# Changes to a nanobody against a Streptomyces TlpA family protein disulfide reductase

Target sequence: MRGKVVVVNAWASWCGPCRAEAPGLSLVHKELRGKGLRVVGVNADVSGGKARAFEKDAELLYPSLHDPQGRQLLRIPKGVVNTVGYPFTIIVDPEGRIAAARLGAIDETELKRLVVPLLPA

Starting nanobody, numbered sequentially along the chain: QVQLVETGGGLVQPGGSLRLSCAASGFTFSNYFMGWARQVPGKGLEWVSYIWNEIFKYYQDSVKGRFTISRDNAKSTVYLQMNSLKPEDTAVYYCATSTEVIAGELSRASWGQGTQVTVSS

All structures and binding outcomes here were predicted by computation, and none was measured.

## Thr28Asn + Ala103Arg

The candidate carrying Thr28Asn + Ala103Arg was a better predicted binder than the starting nanobody and became the parent sequence. Position 28, in CDR1, had no lasting contact with either residue. In CDR3, Arg103 kept alanine's backbone hydrogen bond to target Ala99. These contacts did not explain the gain, and neither change could be credited alone.

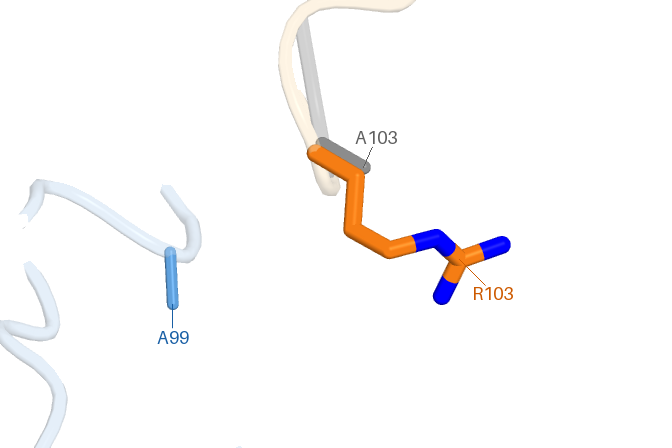
Ala103Arg near target Ala99, with the old side chain gray, the new one orange and target residues blue. Only one of the repeated predictions is pictured each time, with dashes for its possible hydrogen bonds; the description keeps to bonds found in a majority of the models.

## Asn31His

With Asn31His in CDR1, predicted binding was about the same, so the parent sequence stood. Asparagine had grazed target Gly85 and Leu103, and histidine grazed only Leu103. So peripheral a contact probably left little to lose.

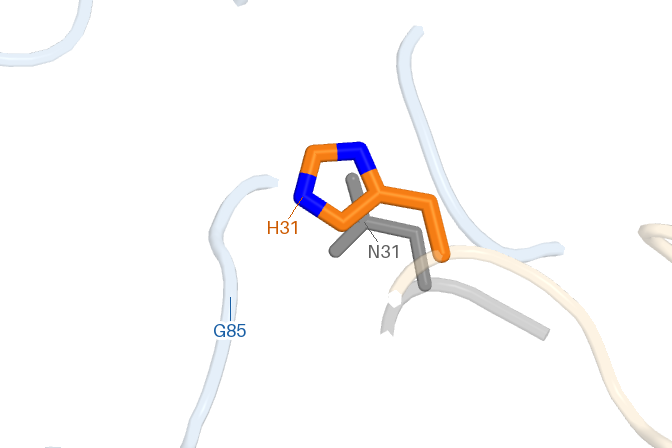
Asn31His near target Gly85.

## Phe33Pro

Phe33Pro gave a far poorer predicted binder and was discarded. The CDR1 phenylalanine had rested against target Ala101 and Leu103, whereas the candidate could not be docked reliably. Proline removes the aromatic ring and constrains the backbone, and either effect could have been responsible.

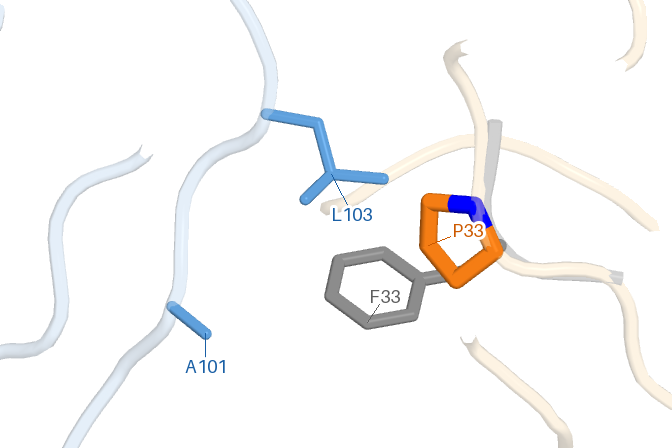
Phe33Pro laid onto the earlier design's pose, with target Ala101 and Leu103.

## Glu100Asp + Arg108Lys

The CDR3 pair Glu100Asp + Arg108Lys made a far poorer predicted binder and was dropped. Glu100 had formed salt bridges with target Arg102 and Arg113, but the shorter aspartate reached only Arg102. Lys108 lost arginine's salt bridge to target Glu110 and its packing against Arg113, while staying near that residue's positive charge. Both charges were conserved, suggesting that reach and shape mattered, although the two effects were not separated.

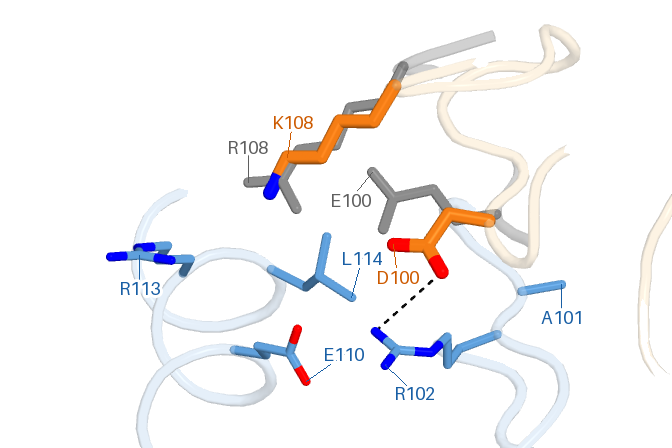
Glu100Asp + Arg108Lys with target Arg102, Glu110 and Arg113.

## Arg103Tyr

Arg103Tyr produced a better predicted binder and was carried forward. Tyrosine retained the backbone bond to target Ala99, added a hydrogen bond to Asp93, and lay against Ala99 and Leu118. A ring with a polar tip seemed to suit this partly nonpolar, partly acidic site.

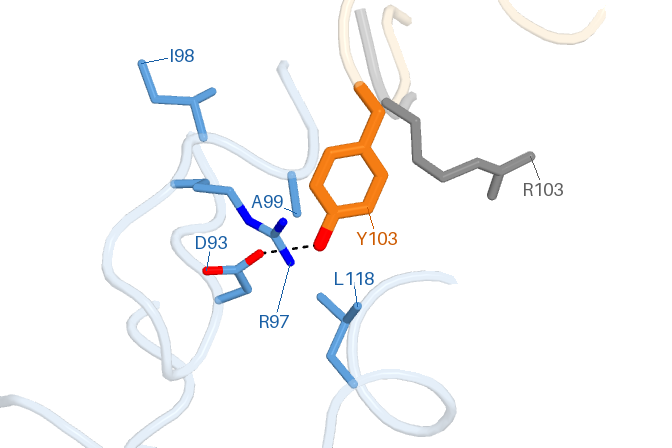
Arg103Tyr with target Asp93, Ala99 and Leu118.

## Tyr103Phe

A poorer predicted binder resulted from Tyr103Phe, so tyrosine stayed. Phenylalanine preserved the backbone bond and the packing against target Ala99 and Leu118 but could not hydrogen-bond to Asp93. Because the residues differ only by a hydroxyl, this pointed to the value of the polar contact.

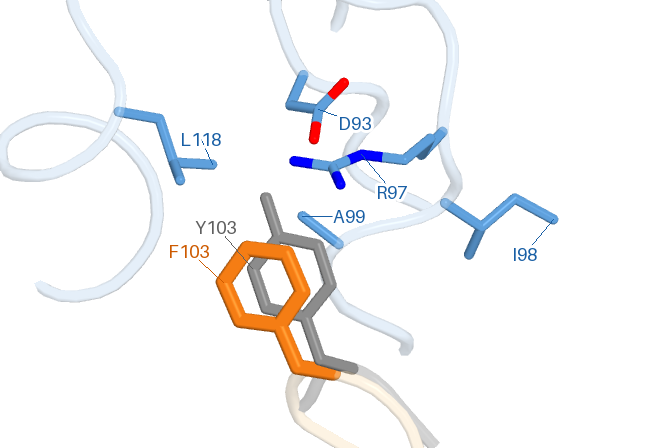
Tyr103Phe with target Asp93, Ala99 and Leu118.

## Tyr32Leu + Val101Ser

Combining Tyr32Leu + Val101Ser yielded a far poorer predicted binder, which was set aside. Tyr32 in CDR1 had only brushed target Leu103, while Val101 in CDR3 had paired its backbone with target Ala101. No dependable complex emerged. Serine favors an extended strand less than valine does, but the loss of Tyr32 could equally have been the cause.

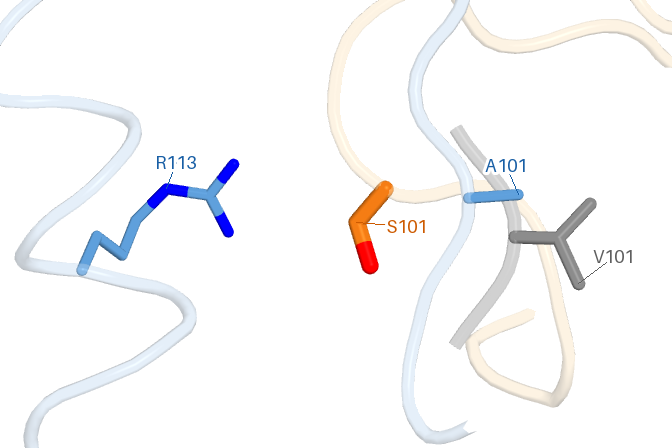
Val101Ser laid onto the earlier design's pose, with target Ala101 and Arg113.

## Phe33Tyr + Val101Ile + Tyr103Phe

The candidate with Phe33Tyr + Val101Ile + Tyr103Phe was a far poorer predicted binder and was not kept. Its placement on the target was too uncertain to assign contacts. Tyr103Phe alone had cost less, so the added hydroxyl at 33, beside target Ala101 and Leu103, or the extra bulk at 101 probably contributed.

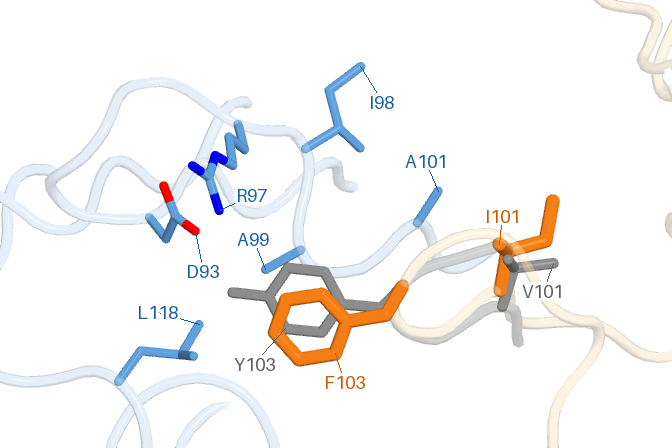
Tyr103Phe + Val101Ile with target Asp93, Ala99, Ala101 and Leu118.

## Ile55Asn

Ile55Asn, in CDR2, gave a better predicted binder and entered the parent sequence. Isoleucine had leaned against Ile76, Pro77 and Val80 in a target loop. Asparagine kept only the Pro77 contact but hydrogen-bonded to the backbone of target Arg75. That directional bond apparently outweighed the lost nonpolar contact.

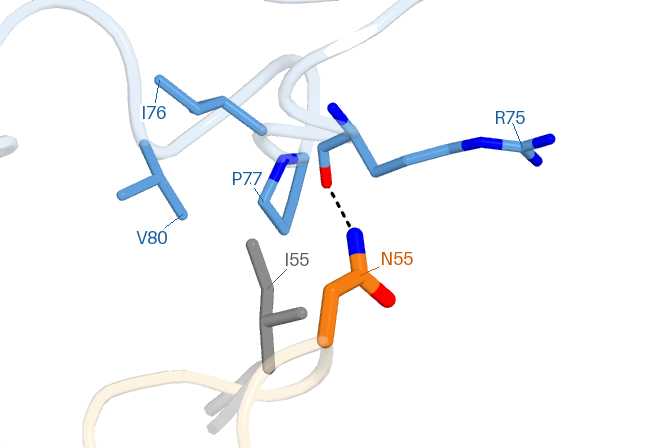
Ile55Asn with target Arg75, Ile76, Pro77 and Val80.

## Glu100Gly

Glu100Gly left a far poorer predicted binder and was rejected. No reliable binding position was found. Glycine removed the carboxylate that had bridged target Arg102 and Arg113 and probably loosened CDR3 as well. Unlike the earlier paired change, this showed the importance of Glu100 by itself.

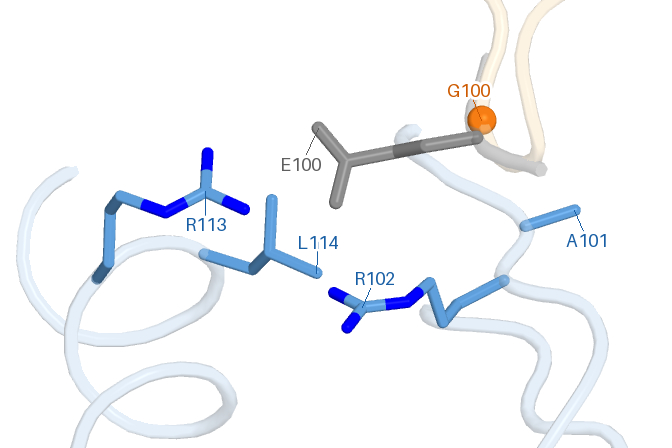
Glu100Gly laid onto the earlier design's pose, with target Arg102 and Arg113.

## Thr99Lys

With Thr99Lys in CDR3, the nanobody was a poorer predicted binder, and threonine was retained. Lysine kept the backbone pairing with target Leu103 and added a hydrogen bond to that residue's backbone. However, nanobody Asn55 lost its bond to target Arg75, so a local gain may have been offset elsewhere.

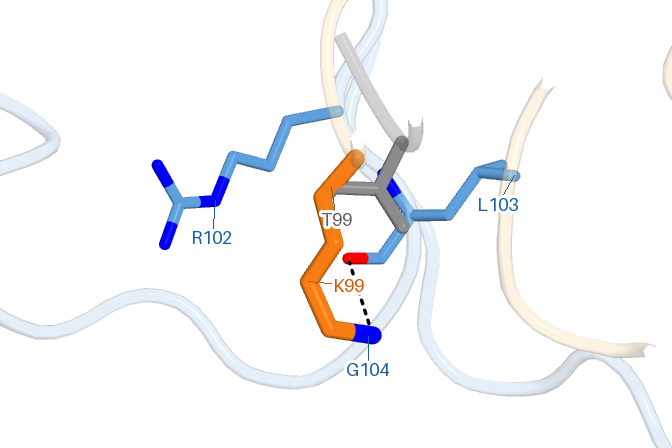
Thr99Lys with target Arg102, Leu103 and Gly104.

## Ile102Ser

The Ile102Ser candidate was a poorer predicted binder and went no further. The CDR3 isoleucine had nestled against Leu114 on a target helix, whereas serine only skimmed Ala99, Ala100 and Leu114. Nanobody Phe56 gained contact with target Ile98, but the Asn55 bond to Arg75 disappeared. A small polar residue presumably covered this hydrophobic spot too thinly.

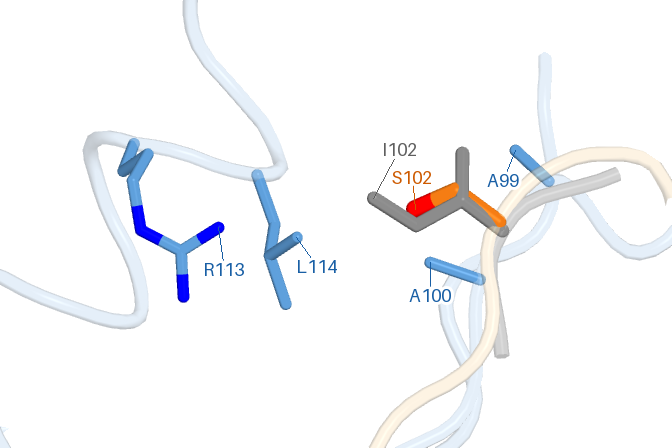
Ile102Ser with target Ala99, Ala100 and Leu114.

## Phe33Leu + Arg108Tyr

Together, Phe33Leu + Arg108Tyr made a far poorer predicted binder, and the parent sequence stood. The candidate had no trustworthy docked structure. Leucine replaced the ring that had covered target Ala101 and Leu103, and tyrosine removed the charge that had paired with target Glu110. Either loss could have sufficed.

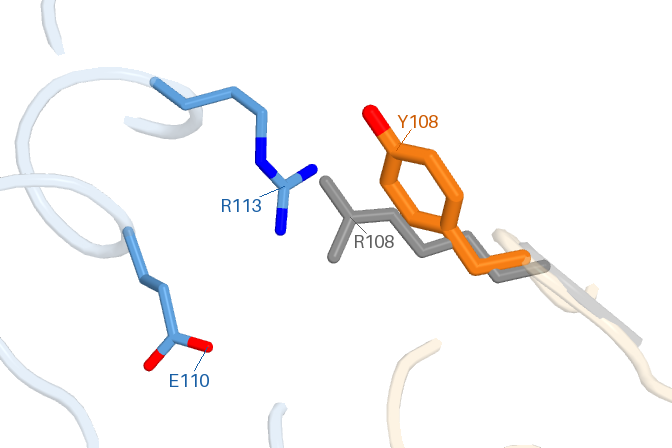
Arg108Tyr with target Glu110 and Arg113.

## Phe56Ser

Phe56Ser, in CDR2, was a poorer predicted binder and was discarded. Phenylalanine had made only glancing contact with target Ala101, and serine made none that persisted. Yet nanobody Trp52 also lost target Val84, and Asn55 lost both Arg75 and Pro77, suggesting that the ring helped position its neighbors.

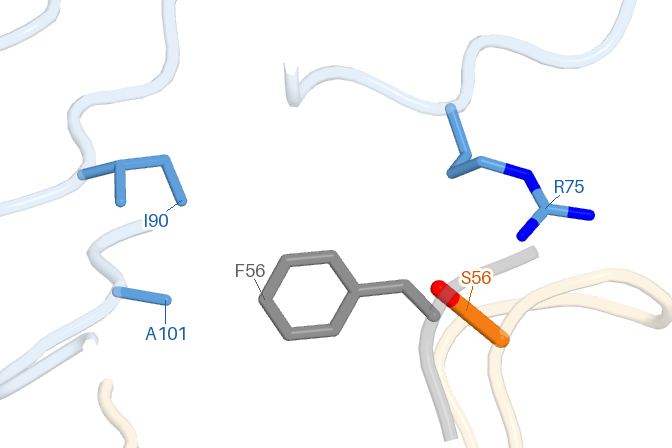
Phe56Ser with target Arg75, Ile90 and Ala101.

## Asn53Thr

A better predicted binder came from Asn53Thr, which was adopted. This CDR2 position exchanged a light touch on target Pro77 for one on Val84. Meanwhile, nanobody Asn31 gained a hydrogen bond to the backbone of target Gly85, so the benefit may have been indirect.

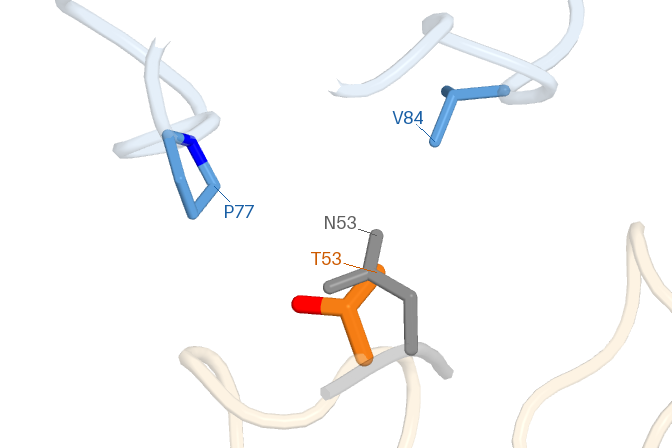
Asn53Thr with target Pro77 and Val84.

## Tyr103Arg

Reversing an earlier change with Tyr103Arg gave a comparable predicted binder, and tyrosine remained. Arginine kept the backbone bond to target Ala99 but lost the Asp93 bond and the packing against Ala99 and Leu118. The contacts did not explain why this cost so little; tyrosine's earlier advantage may have depended on the surrounding sequence.

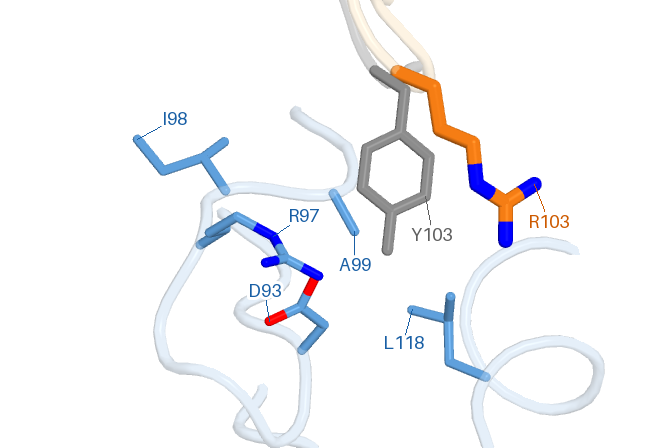
Tyr103Arg with target Asp93, Ala99 and Leu118.

## Thr99Lys + Tyr103Arg + Gly104Asp

Thr99Lys + Tyr103Arg + Gly104Asp, all in CDR3, gave a better predicted binder and became the parent sequence. Lys99 kept the backbone bond to target Leu103 but lost threonine's packing there. Arg103 gave up Leu118, stayed against Ala99 and now formed a salt bridge with target Asp93. Nanobody Trp52 also gained contact with target Ile76.

Asp104, like glycine, made no persistent contact. Neither of the other changes had helped alone, so aspartate may have reshaped the loop, but it was never tested separately.

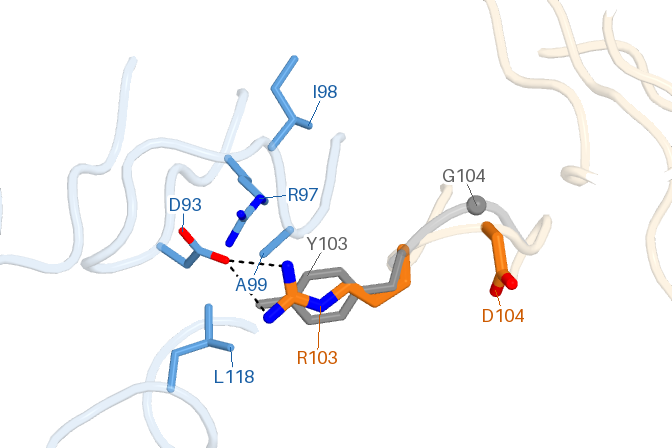
Tyr103Arg + Gly104Asp with target Asp93, Ala99 and Leu118.

## Phe56Leu

Phe56Leu resulted in a poorer predicted binder, so phenylalanine stayed. By now the ring sat against target Ile90, Ile98 and Ala101. Leucine held none of these contacts, and nanobody Trp52 lost target Ile76. Together with the serine result, this suggested that the site needed the ring's size and shape as well as its hydrophobicity.

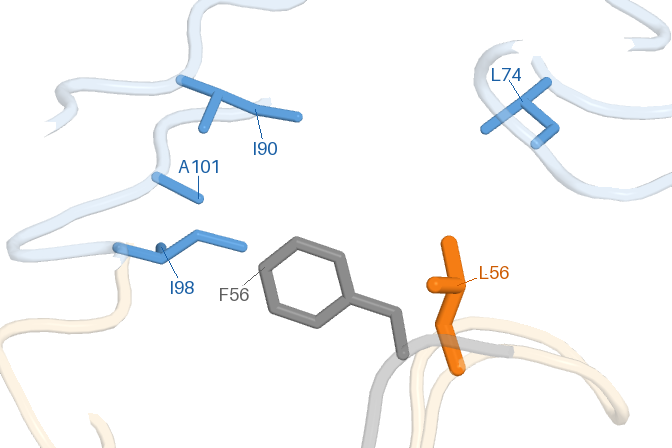
Phe56Leu with target Ile90, Ile98 and Ala101.

## What the predictions favored

The best design carried Thr28Asn + Asn53Thr + Ile55Asn + Thr99Lys + Ala103Arg + Gly104Asp. It was a far better predicted binder than the starting nanobody, with a confidently modelled interface.

Final sequence: QVQLVETGGGLVQPGGSLRLSCAASGFNFSNYFMGWARQVPGKGLEWVSYIWTENFKYYQDSVKGRFTISRDNAKSTVYLQMNSLKPEDTAVYYCATSKEVIRDELSRASWGQGTQVTVSS

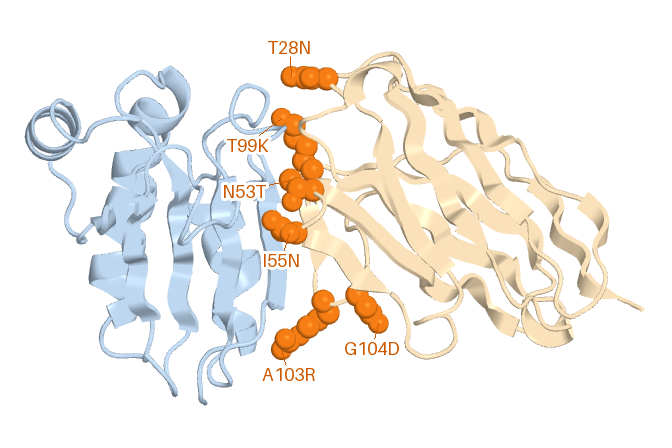
The whole final complex, with the target pale blue, the nanobody pale orange and side chains that differ from the start as orange spheres.

The predictions favored a CDR3 whose backbone at 99, 101 and 103 paired with the target strand at Leu103, Ala101 and Ala99. They favored Glu100 between target Arg102 and Arg113, hydrophobic Ile102 against target Leu114, and tyrosine or arginine at 103 to reach target Asp93. Arg108 paired with target Glu110, although it was never changed alone.

Outside CDR3, the nanobody's Phe33, Phe56 and the unvaried Trp52 covered nonpolar target surface, including Ile76, Phe88, Ile90, Ala101 and Leu103. Asn31 and Asn55 hydrogen-bonded to target loop backbones, with threonine preferred over asparagine at 53.

The predictions argued against stripping the side chain from Glu100, shrinking Ile102 or Phe56, and placing phenylalanine at 103. Every candidate that altered Phe33, Val101 or Arg108 was a far poorer predicted binder, though mostly alongside other changes, so even conservative substitutions there warranted caution.